The target is an HTH iclR-type domain-containing protein from Acinetobacter, possibly a single domain of it.

Target sequence: MIKPIRKKLKFVHAFDCFAQIIGLALKTNGRIWSRGVSEHTGVCIRSAQRYLAQLEDYGYLYSDKNTPCGYRPTAKTKQLFEVRG

Starting nanobody (VHH), numbered sequentially along the chain: EVQLVESGGGLVQPGGSLRLSCAASGFTFRTSIMAWFRQAPGKEREGVSGIMVIAGLPYYADSVKGRFTISSDNAKNTVYLQMNSLRPEDTAVYYCARFNLFNLRSRDPDGPDYWGKGTLVTVSS

Here is the predicted structure of the unmutated complex.
Amino acid sequence: MIKPIRKKLKFVHAFDCFAQIIGLALKTNGRIWSRGVSEHTGVCIRSAQRYLAQLEDYGYLYSDKNTPCGYRPTAKTKQLFEVRG
Amino acid sequence: EVQLVESGGGLVQPGGSLRLSCAASGFTFRTSIMAWFRQAPGKEREGVSGIMVIAGLPYYADSVKGRFTISSDNAKNTVYLQMNSLRPEDTAVYYCARFNLFNLRSRDPDGPDYWGKGTLVTVSS
Repeated sequence: MIKPIRKKLKFVHAFDCFAQIIGLALKTNGRIWSRGVSEHTGVCIRSAQRYLAQLEDYGYLYSDKNTPCGYRPTAKTKQLFEVRG
Repeated sequence: EVQLVESGGGLVQPGGSLRLSCAASGFTFRTSIMAWFRQAPGKEREGVSGIMVIAGLPYYADSVKGRFTISSDNAKNTVYLQMNSLRPEDTAVYYCARFNLFNLRSRDPDGPDYWGKGTLVTVSS
């Protein structure tokens, strides 16, 4: 009944990944990278990179321009999510 | 009781615009993903756009990117779909739908918790 099959709802998978990445960024002391996101969410590195870029474009993360490139939550993200708990 | 009430559908010429609204009640709006699906006659229902309400974070199907914009007004518990540059292939019944954000990870993704009754959009000369 309640089930692991996540078949046709690409929106649901994408939003689940976004929520996981935001949570990871807020609980990590320091920056997060595509590899850590991939390990945390289970998506491949390329997908992790794409999701990180999208979250930056929308103002939820920012990149630090280092090598390797890392990401941190913006003040907007901290204000929206850190009081949750 | 849960209600999702769509409005704003109608007949419009190709290249025109419509704004759909979905007024929501009976559940916690800020912890929702609100989404628009559509179904054209003889076709499967397909996802169009969604928004993570708490973050204002949108998602768009490739077929509508750049033409449609989703938004929410949290004070009014309402989600909007601004549809621009409409094409005949956008003709469909548009449904508002709700997912519980915190139920996505641990649950069967059977689809939304709730559906609206739909609003018809017809794009025709």

All structures and binding outcomes described here are computed predictions, and none comes from an experiment.

The first design applies M52F+R105N to the starting nanobody. In CDR2, M52 packs against target F15 and A19, while R105 in CDR3 forms a salt bridge with target D16. In the calculations, the pair appears to compromise binding, and the starting sequence remains the current lead. No reliable pose emerges. A rigid ring may fit poorly where flexible methionine lay, and asparagine lacks the reach and charge of arginine, but the two effects cannot be separated.

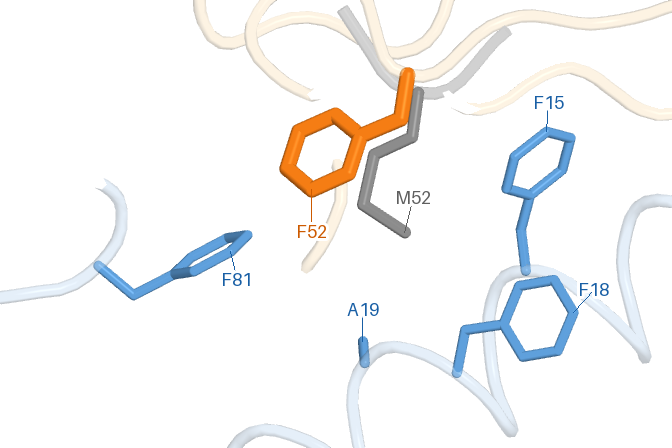
M52F is shown near target F15, F18, A19 and F81, with the old side chain in gray, the new one in orange and target residues in blue. These views use one predicted model apiece and draw its polar contacts as dashes; the description keeps to bonds found in a majority of the models.

I33P+P109E alters a CDR1 residue that rests on target F15 and a CDR3 residue that grazes target K3 and L9. Predicted binding is reduced, and neither replacement is kept. The binder again has no dependable placement. Proline removes a backbone NH and may distort the chain beside F15, while any attraction between glutamate and the nearby target lysines is evidently not enough to rescue the pair.

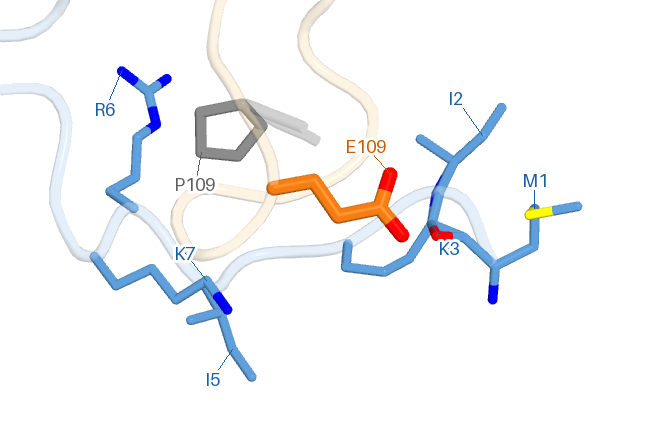
P109E is overlaid on the earlier design's pose, with target M1, I2, K3, I5, R6 and K7.

F102Y+N103R changes two adjacent CDR3 residues, neither in steady contact with the target. The computed outcome is a gain, and this design becomes the current lead. The new side chains make no steady contact either, but the pose shifts and binder R105 acquires a hydrogen bond to target Q20. The benefit is probably indirect, perhaps through the shape of the loop, and cannot be assigned to either replacement alone.

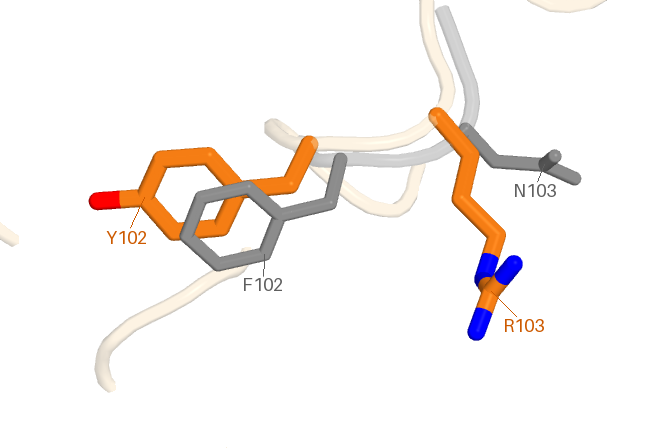
F102Y+N103R is shown with no target residue close enough to be drawn.

G111E adds an acidic side chain at a CDR3 position with no persistent target contact. Interaction with the target is expected to be essentially unaffected, so the current lead stands. E111 brushes target K8 and binder D110 now packs on target L9, while the salt bridge from binder R105 to target D16 disappears. These changes may offset one another, or that salt bridge may be dispensable in this setting.

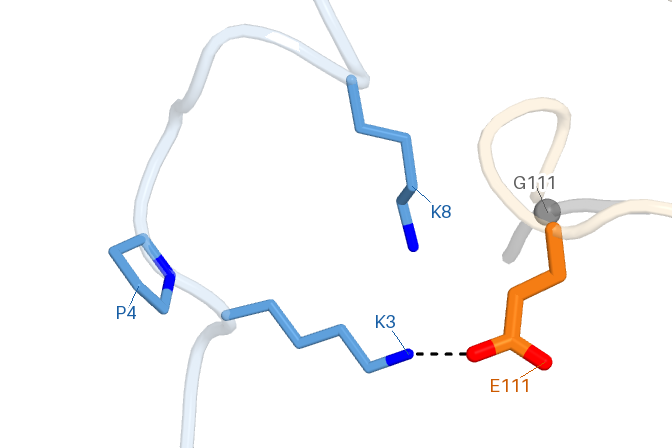
G111E is shown with target K3, P4 and K8.

R30D reverses the charge of a CDR1 residue that hydrogen-bonds to the backbone of target L80. In the model, this binder roughly matches the current lead, and the replacement is not adopted. D30 holds no steady contact, although the positively charged target R84 is in the vicinity. The lost hydrogen bond therefore seems to contribute little, or its loss is balanced by reduced charge repulsion.

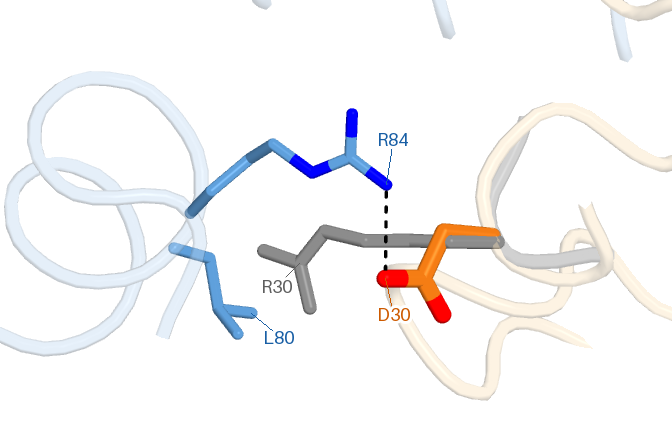
R30D is shown with target L80 and R84.

G111S puts a small polar side chain on the CDR3 glycine, which has no steady partner on the target. The predicted interaction is about as strong as that of the current lead, which is retained. S111 also stays clear of the target, and binder R105 loses its hydrogen bond to target Q20. Position 111 seems tolerant, and the Q20 bond alone is unlikely to explain the earlier gain from F102Y+N103R.

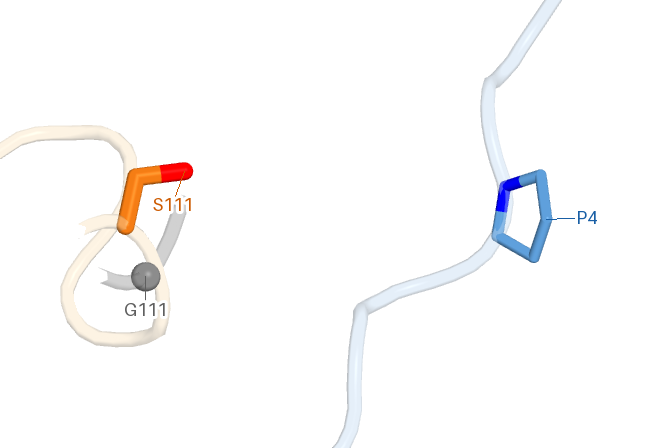
G111S is shown with target P4.

D110F replaces a CDR3 aspartate that lightly touches target P4 and I5. According to the modelling, the replacement appears to weaken binding, and it is discarded. The complex cannot be placed with confidence, so no contacts explain the result. Aspartate may help shape the loop or complement the lysine- and arginine-rich N-terminal segment of the target in a way that phenylalanine cannot.

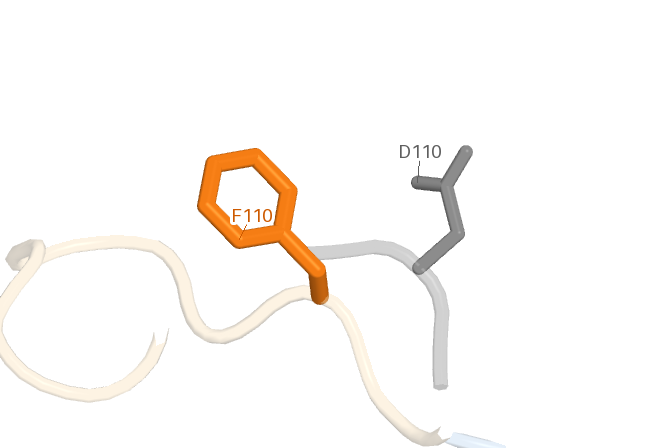
D110F is shown with no target residue near enough to be drawn.

Y59F+L104I makes two conservative replacements. Y59 in CDR2 lies against target F11, A14 and F15, and L104 in CDR3 against target F15 and D16. Modelled binding is reduced, leaving the current lead in place. No trustworthy pose is obtained. Removing the tyrosine hydroxyl or moving the leucine branch closer to the backbone could each disturb the fit around F15, suggesting that hydrophobicity alone is not sufficient there.

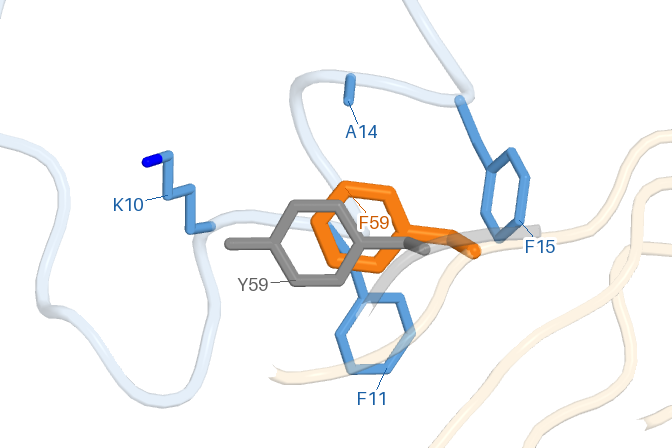
Y59F is shown with target K10, F11, A14 and F15.

A55L+P109Y enlarges one residue in CDR2 and one in CDR3. A55 packs on target Y60 and F81 and makes a backbone hydrogen bond to Y60, whereas P109 only skims target K8. The predicted outcome is a large gain, and both replacements enter the current lead. Binder L55 keeps the alanine's contacts and also reaches target I22, and Y109 packs on target K8. Elsewhere, binder R45 hydrogen-bonds to the backbone of target K3, Y95 meets target I2 and R105 meets target T41. Binder F37, P58 and L104 lose their packing on target F11, Y58 and F15, respectively. Leucine plausibly fills a hydrophobic recess that alanine left partly empty, and tyrosine offers a flat face to the lysine's aliphatic chain, though their separate shares are unknown.

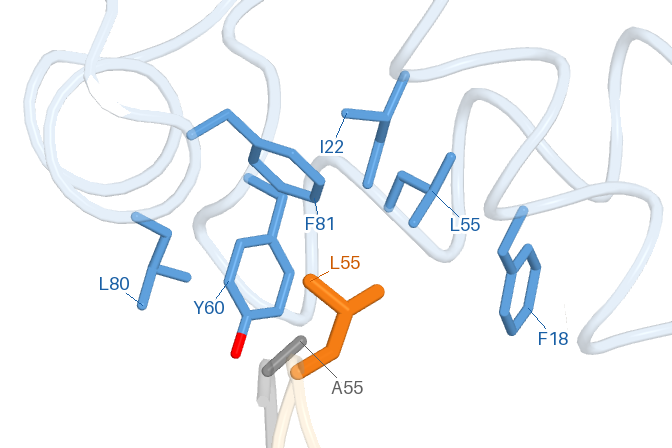
A55L is shown with target F18, I22, L55, Y60, L80 and F81.

L55F+L57R changes two CDR2 leucines of the binder. L55 sits against target I22, Y60 and F81, and L57 against target F18, Y58 and Y60. Interaction with the target is predicted to be strongly disfavoured, and both leucines are kept. The variant yields no credible pose. Phenylalanine may overfill the recess, and arginine brings a charge into a largely aromatic patch, where shedding water would be costly. Either could account for the result.

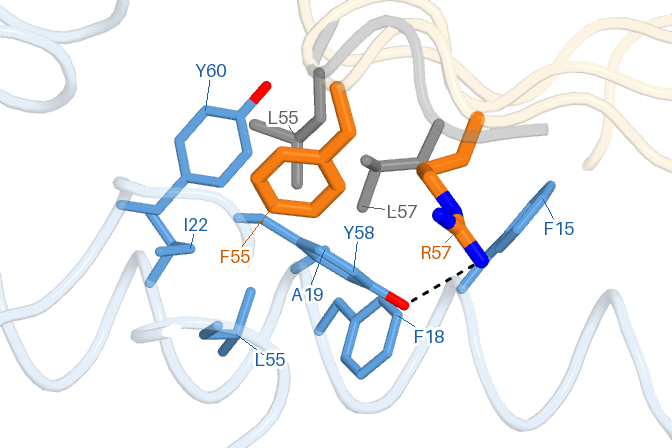
L55F+L57R is shown with target F15, F18, A19, I22, L55, Y58 and Y60.

I51F introduces an aromatic ring at a CDR2 position that makes only glancing contact with target F15. The binder is predicted to outbind the current lead and takes its place. F51 touches F15 just as lightly, so the contacts do not explain the gain. One possibility is that the ring packs within the nanobody and steadies the neighbouring CDR2 residues that face the target.

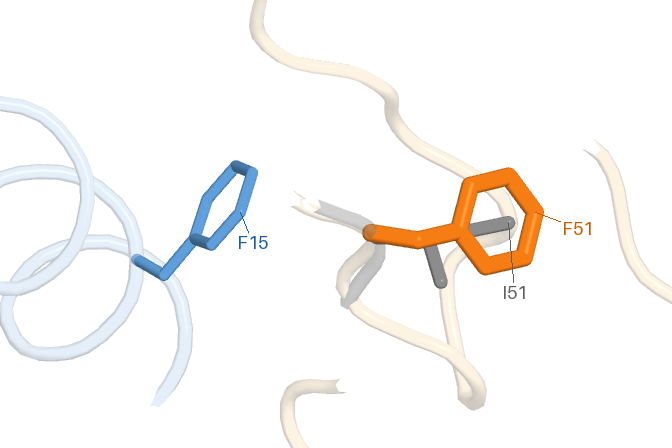
I51F is shown with target F15.

L55Q+Y109D puts polar side chains in place of the binder leucine that contacts target I22, Y60 and F81 and the tyrosine that lies on target K8. The computed interaction is far weaker than that of the current lead, and the pair is dropped. No well-defined pose remains. Glutamine probably suits the hydrophobic recess poorly, and aspartate gives up the ring's packing surface. As with P109E, an acid at this position brings no evident benefit despite the nearby lysines, although neither is tested alone.

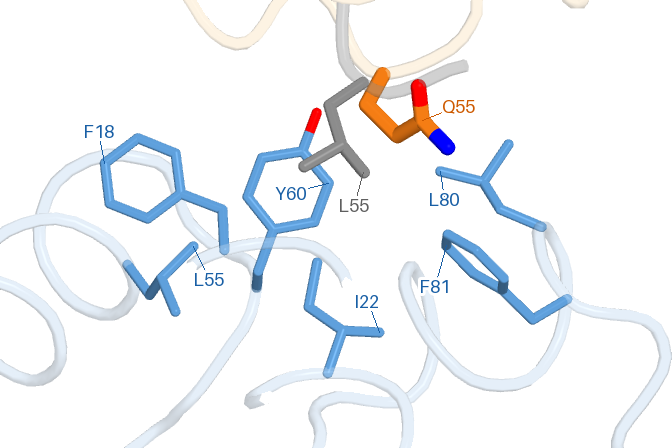
L55Q is shown with target F18, I22, L55, Y60, L80 and F81.

I33V+F51L shrinks two binder residues near target F15, with I33 in CDR1 packing on it and F51 in CDR2 at its margin. In the predictions, the pair appears to compromise binding severely, and the current lead is unchanged. V33 and L51 preserve those same contacts, and binder F99 and Y109 pick up target F11 and V12, respectively. However, binder L55 no longer reaches target I22, and R105 loses a hydrogen bond to the backbone of target T41. The smaller side chains may let the binder settle differently, loosening its hold away from the replacements themselves.

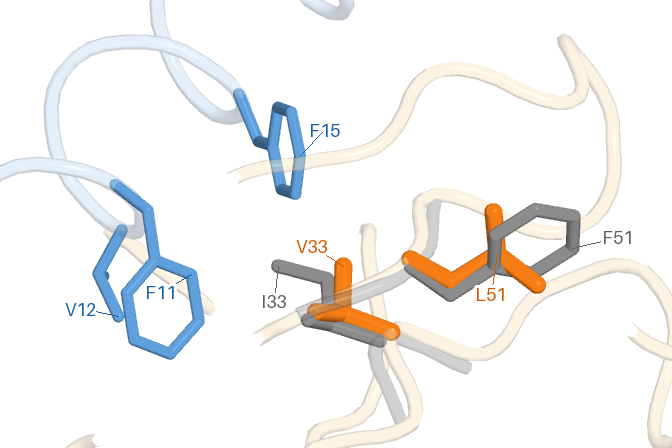
I33V+F51L is shown with target F11, V12 and F15.

I33F places a larger, aromatic side chain at the CDR1 position that packs on target F15. Predicted binding is sharply reduced, so isoleucine stays. The binder finds no convincing pose, plausibly because the ring crowds F15. Together with the paired proline and valine variants, this single replacement suggests that the position needs a close match in size and shape.

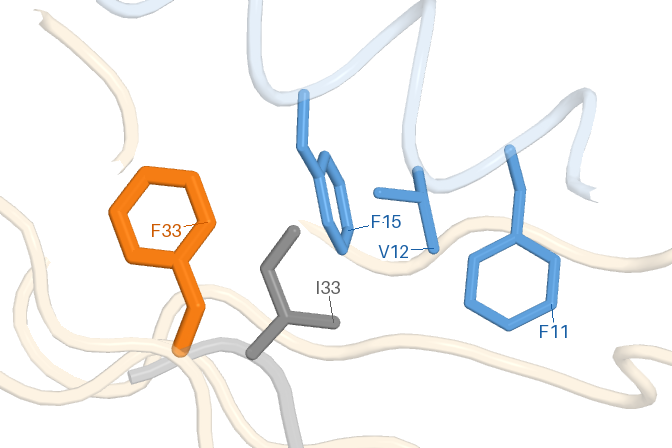
I33F is shown with target F11, V12 and F15.

R30Y+D110F replaces the CDR1 arginine bonded to the backbone of target L80 and the CDR3 aspartate at the edge of target P4, I5 and R6. The modelled outcome is a large loss, and neither replacement is carried forward. Y30 only grazes L80, but F110 packs along target I5, R6, K7 and K8. Binder S106 and Y109 gain backbone hydrogen bonds to K8, and F99 meets target F11. Meanwhile, binder L101 leaves target A19, and R105 loses both its salt bridge to target D16 and its bond to the T41 backbone. CDR3 seems to trade its hold on the helices for contacts with the N-terminal loop. D110F is the likelier cause, since it is also unfavourable alone and position 30 tolerated aspartate in an earlier lead.

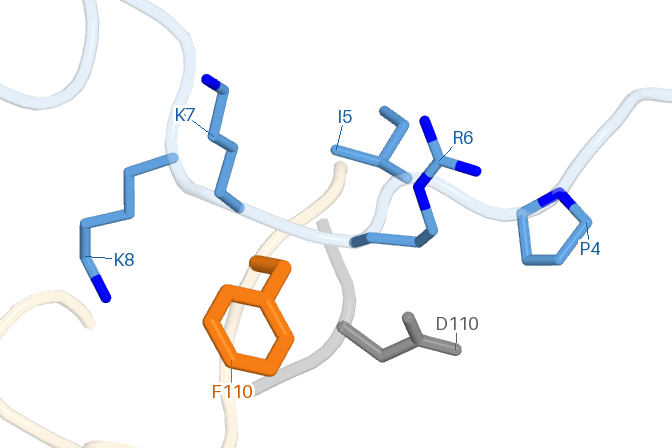
D110F is shown with target P4, I5, R6, K7 and K8.

R30K+L55I conserves the chemistry of two binder residues. R30 in CDR1 bonds to the backbone of target L80, and L55 in CDR2 packs on target I22, Y60 and F81. Interaction with the target is expected to be strongly disfavoured, and the current lead holds. K30 maintains the L80 bond, and binder L57 and D110 gain packing on target F15 and P4, respectively. I55 keeps its packing and backbone hydrogen bond with Y60 but loses I22 and F81. The likely cause is that isoleucine, branching nearer the backbone, cannot fill the recess as leucine does, although the replacement is not isolated.

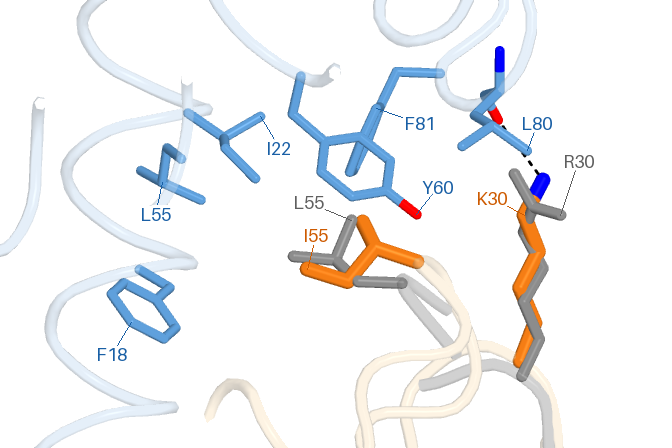
R30K+L55I is shown with target F18, I22, L55, Y60, L80 and F81.

The best design overall carries I51F+A55L+F102Y+N103R+P109Y. It is predicted to bind far better than the starting nanobody, and its interface is modelled with confidence.

Final sequence: EVQLVESGGGLVQPGGSLRLSCAASGFTFRTSIMAWFRQAPGKEREGVSGFMVILGLPYYADSVKGRFTISSDNAKNTVYLQMNSLRPEDTAVYYCARFNLYRLRSRDYDGPDYWGKGTLVTVSS

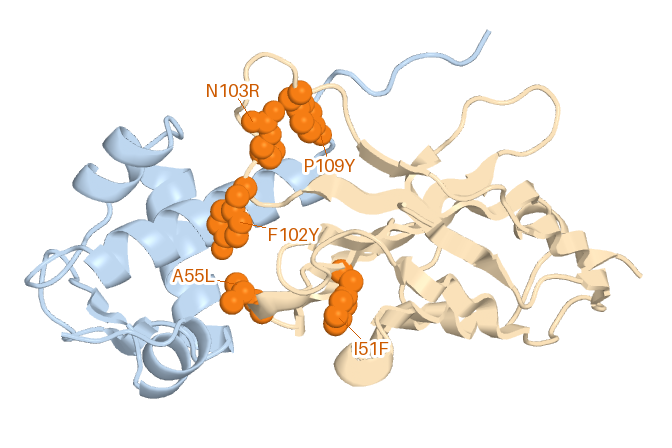
The whole final complex is shown with the target in pale blue, the binder in pale orange and the side chains that differ from the start as orange spheres.

For this target, the predictions favor closely fitted hydrophobic side chains on the helical surface. Binder I33, M52 and Y59 surround target F15, with M52 also covering F18 and A19 and Y59 covering F11. Leucine at binder position 55 is the preferred fit among target I22, Y60 and F81, flanked by binder I54 on F81 and L57 on target F18 and Y58. In CDR3, F99, L101 and L104 cover target V12, A19 and D16, and the long, positive R105 spans target D16, Q20 and T41. The target's N-terminal loop is met by an aromatic residue at binder position 109, which lies on K8, and by framework F37 and W115, which pack on I5. Binder F51 and the Y102 and R103 pair are also favored, apparently for indirect reasons, while positions 30 and 111 tolerate some change.

The predictions argue against phenylalanine at binder positions 33 and 110. Less certainly, because the replacements come in pairs, they also argue against a bulkier, polar or β-branched residue at 55, a charge at 57, an acid at 109 and even conservative changes around target F15. Extra contacts with the N-terminal loop are not favored when they come at the expense of those on the helices.